Side-chain replacements in a minibinder against 6-O-methylguanine-DNA methyltransferase

The target was 6-O-methylguanine-DNA methyltransferase from Alphaproteobacteria.

Target sequence: MTEQFYITFHTPLGWMRPISDGTSLIRLDWQQSPWRNGYDGAQEPIDHVSRETKQQILDYLAGTRTSFDLPLAPEGKSKSGCDWLSIMAQIPYGTTVSYKQFAAMADKPNAPRAAGSACARNPIPIIYPCHRVVRSDGSLGNYGGGDMSSPKDPENLGRKDWLIKHEHGHR

Starting binder sequence: SEAYDLFAKIYEKYGPEKLKILRDDSDLFFEFLDQYATENPGAVDHDGVDYMEVFRAFKIALESLENQ

Computed backbone of the complex, before any changes:
């Protein structure tokens, strides 16, 4: 396995850590607090992919970028999983679709559970835009899994709501 | 449990080798579950269930069935 490279940075959505394998972006981590490396001042093993990902995310959050141009290799995804993510990436900026509509876009209209799983198990959020997939009644659904009618991590739902509103405001 | 009963039926019908493939790939697992639900109306209850909880329940059930 190749060495992992990353950079950490703060955003209005919390701390983000794009992780690269030296060639492609494989994961985008989110959390409320800084990672120990960034918090403790340790040097981060940055490469051109992690640096470029940071820049494109910052441009996206500033409203000056609506699509991403990065080499992607989503961590832990089979061919089927990558196919779902590729269809997800085709959902236009500033729009939302239901889980059923997303499944139909993938030519699998009878597979809403697979569509839901693809959203819940998305290793590179924002860039693969799972936030653009919502329930058919317009409610957010879950972000990171689970039923919207049950108590869920309000931080994740807040991030999803923010991203949807952000894109709508910059369409 | 209702999840265990479902996966026990699936295990009996499809066998352990199929389910081990699904255990290792959640995207394939959910595509299979969607197919199973289509072929067996009413067999899969998904009313607001966390997709990650369903996959976890599947893995627990498979482990239990293989340790009997």
């Amino acid at each position: 396995m190749t060495e992992q490279f990353y950079i950490t940075f703060h955003t209005p959505l919390g701390w983000m850590r794009p992780i690269s394998d030296g060639t492609s972006l494989i994961r985008l981590d989110w959390q409320q607090s800084p990672w120990r490396n960034g918090y403790d001042g340790a040097q981060e093993p940055i490469d051109h992919v992690s640096r470029e990902t940071k820049q494109q995310i910052l441009d996206y959050l500033a409203g000056t970028r609506t699509s991403f141009d990065l080499p992607l290799a989503p961590e832990g995804k089979s061919k089927s999983g990558c196919d779902w993510l590729s269809i997800m990436a085709q959902i236009p900026y500033g729009t939302t679709v239901s889980y059923k509509q997303f499944a139909a876009m993938a030519d699998k209209p009878n597979a809403p559970r697979a569509a839901g799983s693809a959203c819940a198990r998305n290793p590179i959020p924002i860039i693969y835009p799972c936030h653009r997939v919502v329930r058919s009644d317009g409610s957010l659904g879950n972000y990171g899994g689970g039923d919207m009618s049950s108590p869920k991590d309000p931080e994740n739902l807040g991030r999803k709501d923010w991203l949807i509103k952000h894109e709508h405001g910059h369409r | 449990s209702e999840a265990y009963d479902l996966f026990a039926k699936i295990y009996e019908k499809y066998g352990p080798e199929k389910l081990k493939i699904l255990r290792d790939d959640s995207d394939l697992f959910f595509e299979f579950l969607d197919q199973y639900a289509t072929e067996n109306p009413g067999a899969v209850d998904h009313d607001g269930v966390d997709y990650m909880e369903v996959f976890r329940a599947f893995k627990i059930a498979l482990e239990s069935l293989e340790n009997q």

All structures and binding outcomes described here were predicted by a computer model, and none was measured.

Round 1. The first replacement was Tyr51Gln, in helix 4 of the binder, where the tyrosine lay against target Arg113 and Gly116. Predicted binding was essentially unchanged, so the starting design was kept. Glutamine reached the same two residues, and binder Val44 also settled against that arginine. In this setting, the aromatic ring appeared dispensable.

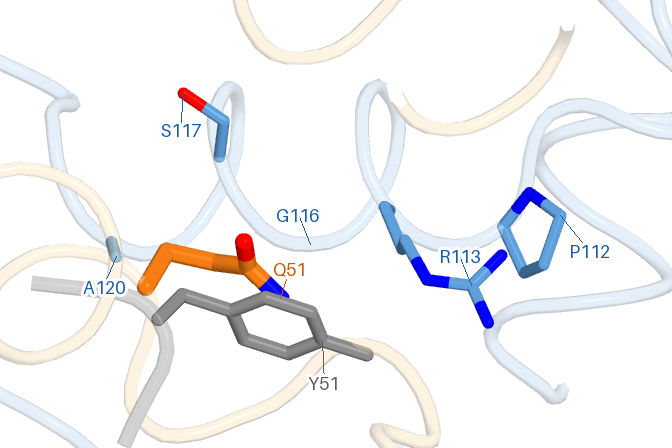
Tyr51Gln, with the old side chain in gray, the new one in orange, and target residues including Arg113, Gly116 and Ser117 in blue. The close-ups each come from a single predicted structure, whose polar contacts are dashed; the text goes by what most predictions agree on, which may be fewer bonds.

Round 2. Met52Phe changed the next residue of helix 4, which rested on target Arg121. The variant came out far ahead in the prediction and became the best design so far. Phenylalanine covered target Ala120 as well as Arg121. The arginine lost its hydrogen bond to binder Ser26 but gained a backbone hydrogen bond with binder Tyr51 and a contact with binder Phe55. A broad, rigid ring probably fitted the alanine methyl and the arginine's aliphatic stem better than flexible methionine did.

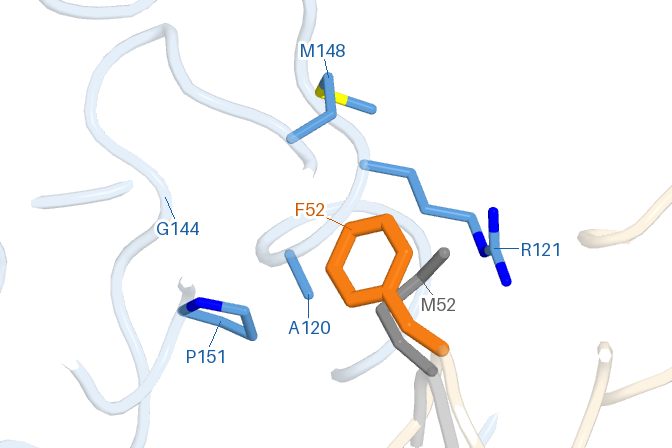
Met52Phe beside target Ala120, Arg121 and Met148.

Round 3. In binder helix 3, Leu33Lys replaced a leucine that leaned on target Arg113. The predicted effect was strongly negative, and leucine stayed. Lysine only grazed the arginine, which also lost a hydrogen bond to binder His46. Exchanging a nonpolar surface for a positive charge next to another positive charge was the likely cost.

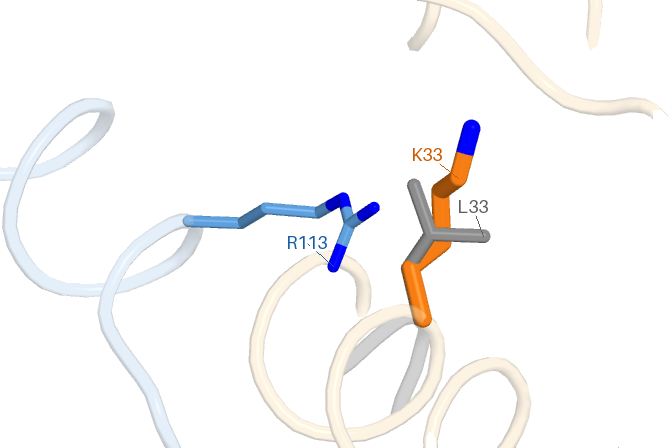
Leu33Lys beside target Arg113.

Round 4. Glu31Asp shortened a helix 3 residue that hydrogen-bonded to target Ser80 and Trp84, lay against Lys108 and Ala114, and formed a salt bridge with that lysine. It was expected to reduce affinity sharply and was dropped. Of those interactions, aspartate kept only the bond to Ser80. Nearby, binder Asp27 took over from Asp25 in bonding to target Ser78, and binder Leu28 came away from target Ser80. Since the charge was the same, the loss seemed to be one of reach.

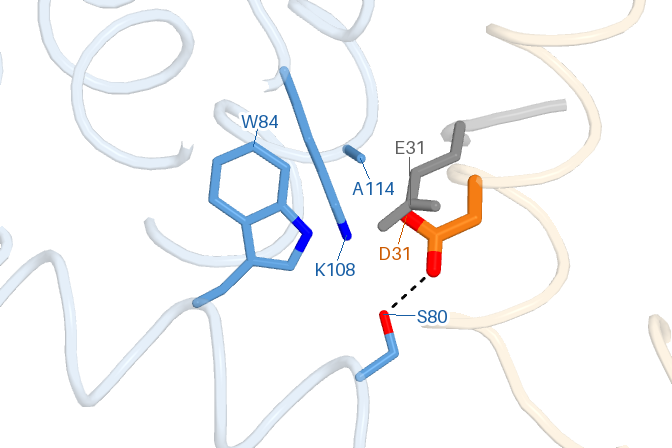
Glu31Asp among target Ser80, Trp84, Lys108 and Ala114.

Round 5. Ala37Glu in helix 3 was paired with Val44Gln in the following binder loop; both original residues only brushed target Arg113. The pair fell far behind in the prediction and was set aside. The binder could not be placed reliably, so there were no contacts to explain the loss or to assign it to either replacement.

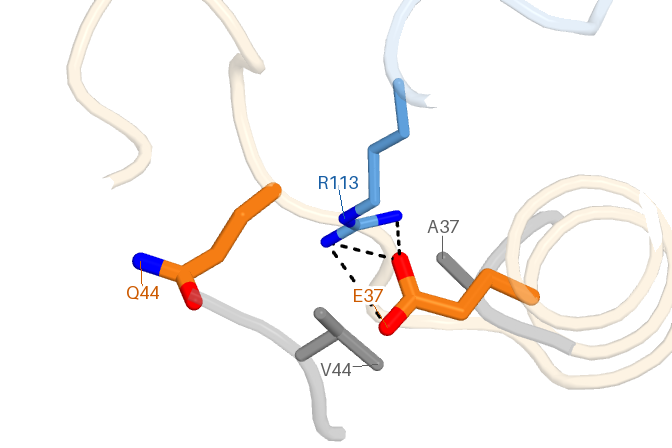
Ala37Glu and Val44Gln with target Arg113.

Round 6. Asp34Leu and Phe52Ile were made together. Binder Asp34, in helix 3, touched target Ala111, formed a salt bridge with Arg113 and hydrogen-bonded to the backbone of Arg113 and Ala114, while binder Phe52 covered target Ala120 and Arg121. The predicted effect was heavily negative, and neither replacement was kept. No dependable binding mode emerged. Leucine cannot make the aspartate's polar bonds and isoleucine lacks the ring's flat face, so either could have contributed.

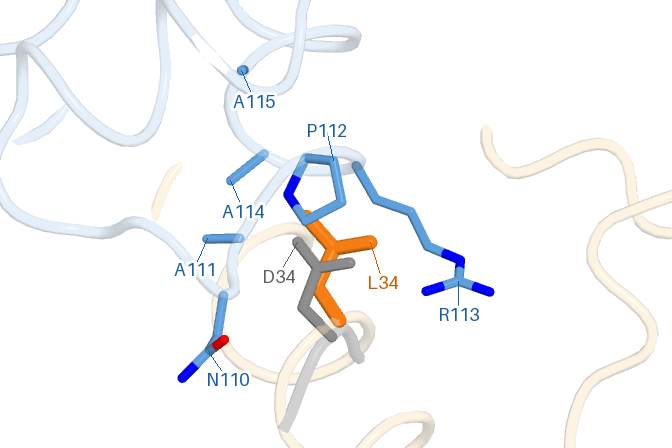
Asp34Leu, superposed on the earlier design's pose, near target Ala111, Arg113 and Ala114.

Round 7. Val49Glu altered a binder loop residue that scarcely reached target Asn142. It was expected to enhance affinity, and the variant became the best design so far. Glutamate formed a salt bridge with target Arg135 and lay against Asn142, with a backbone hydrogen bond to it. The longer side chain plausibly tied the loop to the target, outweighing the loss of binder His46's hydrogen bond to target Arg113 and binder Phe55's packing against target Arg121.

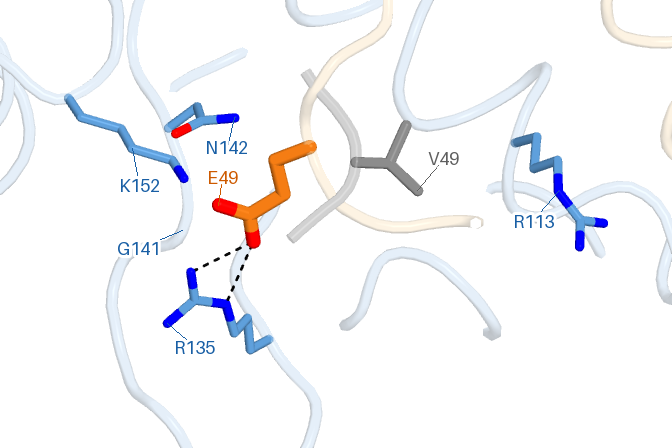
Val49Glu with target Arg113, Arg135 and Asn142.

Round 8. Glu49Leu then exchanged that glutamate, with its links to target Arg135 and Asn142, for a nonpolar residue. The two designs came out about level in the prediction, and glutamate was retained. Leucine gave up both partners and rested on target Arg113 instead. The salt bridge therefore looked optional: a side chain longer than valine could apparently serve through either charge pairing or packing.

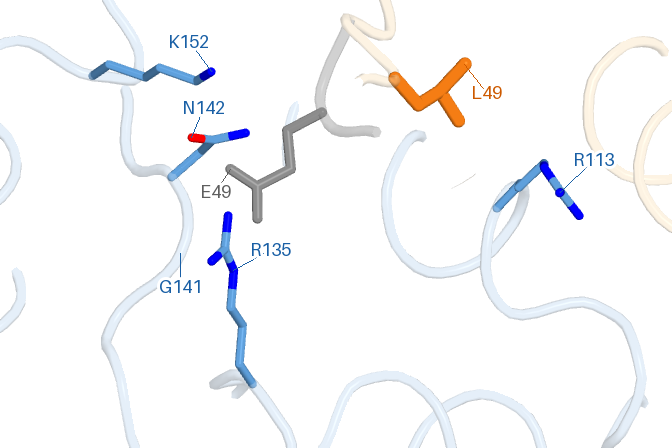
Glu49Leu with target Arg113, Arg135 and Asn142.

Round 9. Tyr51Phe and Phe52Asp changed neighbours in helix 4. The tyrosine touched target Arg113, Gly116 and Ser117 and had a backbone hydrogen bond with Arg121; the phenylalanine lay on target Ala120, Arg121 and Met148. In the prediction this variant finished far behind, and it was discarded. Binder Phe51 kept the tyrosine's packing and added target Ala120 but lost the hydrogen bond, while binder Asp52 made only a salt bridge to target Arg121. Lost packing at position 52 was a plausible cause, though the two replacements were not separated.

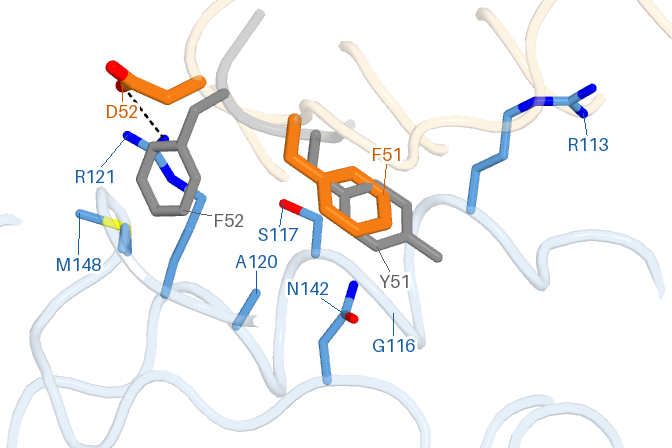
Tyr51Phe and Phe52Asp against target Arg113, Ser117, Ala120, Arg121 and Met148.

Round 10. Tyr51Ser put a small polar residue in place of the ring spanning target Arg113, Gly116 and Ser117. A large reduction in affinity was predicted, so tyrosine remained. Serine touched only target Ser117, and binder Glu31 lost its packing against target Lys108 and Ala114. Glutamine had been tolerated here, albeit in the starting design, which suggested that length mattered more than aromaticity.

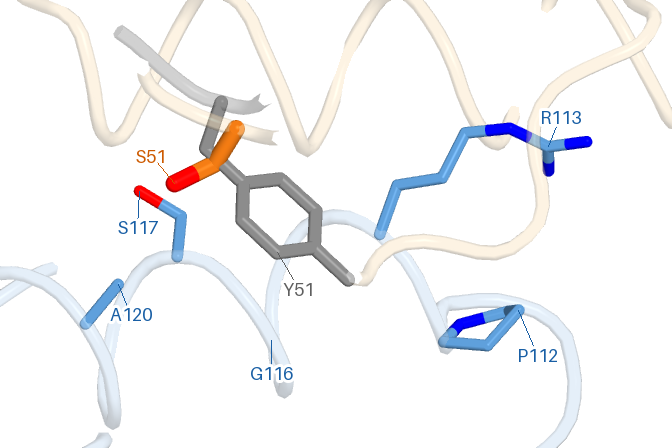
Tyr51Ser beside target Arg113, Gly116 and Ser117.

Round 11. Further along helix 4, Phe55Lys replaced a ring in only marginal contact with target Arg121. The predicted effect was strongly negative, and phenylalanine was kept. Lysine found no lasting partner on the target. New salt bridges joined binder Asp27 and Glu53 to target Arg121 and Lys152, respectively, but binder Asp25, Asp27 and Phe30 each lost a contact. The ring may have supported the binder's own helices, or the added positive charge may have been unwelcome near the arginine.

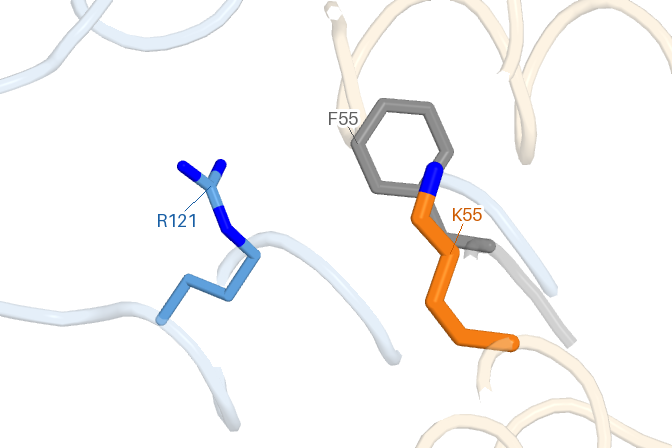
Phe55Lys near target Arg121.

Round 12. Asp34Tyr and Glu49Phe turned two binder acids into aromatics, the first having bonded to target Arg113 and Ala114, the second to target Arg135 and Asn142. The combination was expected to reduce affinity greatly and went no further. The model gave no trustworthy complex. Because position 49 had tolerated leucine, suspicion fell more on position 34, but this round could not settle it.

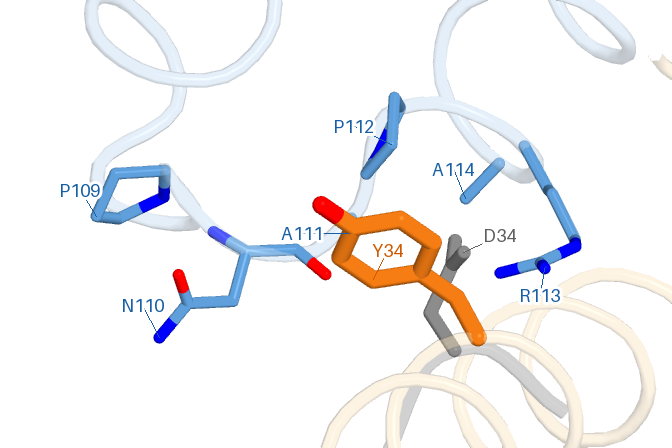
Asp34Tyr, superposed on the earlier design's pose, near target Ala111, Pro112, Arg113 and Ala114.

Round 13. Phe30Tyr added a hydroxyl to a helix 3 ring seated on target Arg113, Ala114 and Ser117. It came out far behind the best design so far in the prediction and was not adopted. Tyrosine lost the Ala114 contact, binder Glu31 no longer lay against target Lys108 and Ala114, and binder Asp25 lost its bond to target Ser78. New contacts from binder Ser26 and Glu49 did not compensate. The site was probably too snug to take a hydroxyl without disturbing its neighbours.

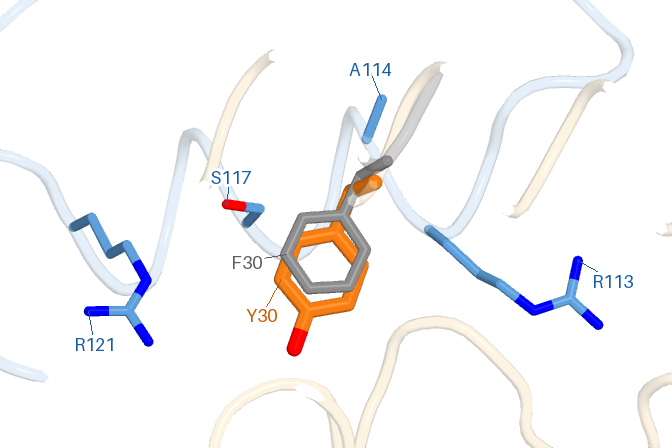
Phe30Tyr against target Arg113, Ala114, Ser117 and Arg121.

Round 14. Ser26Ala, at a helix 3 position touching target Arg121, came with Gly48Ile, at a loop position with no persistent target contact. The predicted effect was positive, making this the best design so far. Alanine still rested on Arg121, isoleucine lightly brushed target Arg113, and binder Asp45 gained a backbone hydrogen bond with Arg113. Alanine may have steadied the helix, or isoleucine may have restrained the loop; neither could be credited alone.

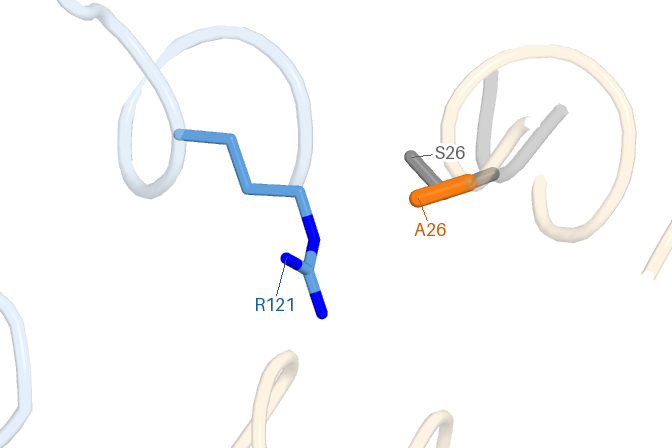
Ser26Ala beside target Arg121.

Round 15. Asp34Leu was now made by itself, removing the carboxylate that paired with target Arg113 and bonded to the backbone of Arg113 and Ala114. Expected affinity dropped steeply, and aspartate stayed. The binder had no convincing placement, so this replacement alone sufficed for a loss like that of round 6. Backbone NH groups near the start of a helix lack partners within it, and the aspartate probably capped the target helix there, as the similarly sized leucine could not.

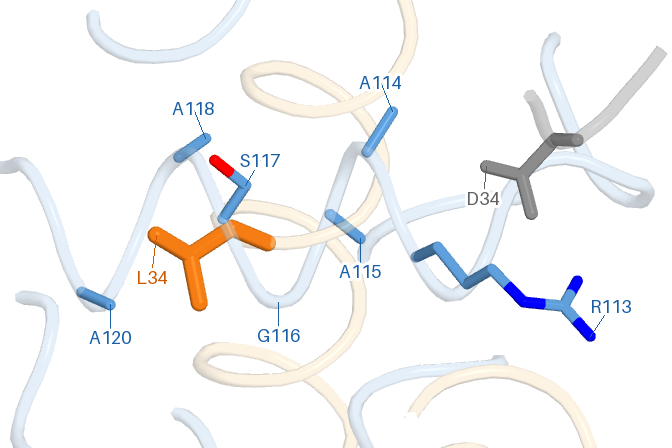
Asp34Leu, superposed on the earlier design's pose, with target Arg113, Ala114 and Ser117.

Round 16. Asp34Leu was combined with Phe52Leu, removing the same carboxylate along with the ring on target Ala120, Arg121 and Met148. The prediction put this variant far behind, and it was not kept. Again no reliable complex was obtained. The replacement at position 34 could account for that, leaving the effect of leucine at 52 unknown.

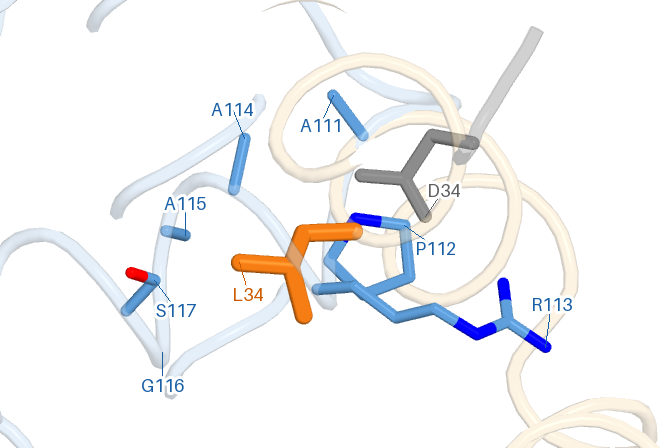
Asp34Leu, superposed on the earlier design's pose, with target Ala111, Arg113 and Ala114.

The best design overall was that of round 14, carrying Ser26Ala, Gly48Ile, Val49Glu and Met52Phe. It came out far ahead of the start in the prediction, with a confidently modelled interface.

Final binder sequence: SEAYDLFAKIYEKYGPEKLKILRDDADLFFEFLDQYATENPGAVDHDIEDYFEVFRAFKIALESLENQ

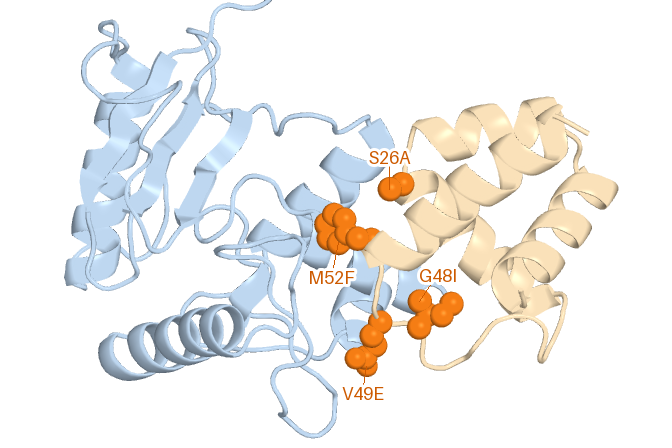
The final complex, with the target in pale blue, the binder in pale orange and the side chains that differ from the start as orange spheres.

Against this positively charged surface, the predictions favored precisely placed acids alongside nonpolar packing on the target helix bearing Arg113 and Arg121. In binder helix 3, that meant Asp34 for the backbone of target Arg113 and Ala114, and the full length of Glu31 for target Ser80, Trp84 and Lys108, with binder Phe30 and Leu33 lying against target Arg113. In helix 4, they favored phenylalanine at 52 over target Ala120, Arg121 and Met148, another at 55, and a side chain at 51 long enough to reach target Arg113 and Gly116. The binder loop was more permissive at 49, where glutamate and leucine did about equally well, and binder Ala26 and Ile48 were favored as a pair. The predictions argued against lysine at binder positions 33 and 55, beside the target's arginines, and against shortening Glu31, shrinking Tyr51 to serine, adding a hydroxyl to Phe30 or giving up the carboxylate of Asp34.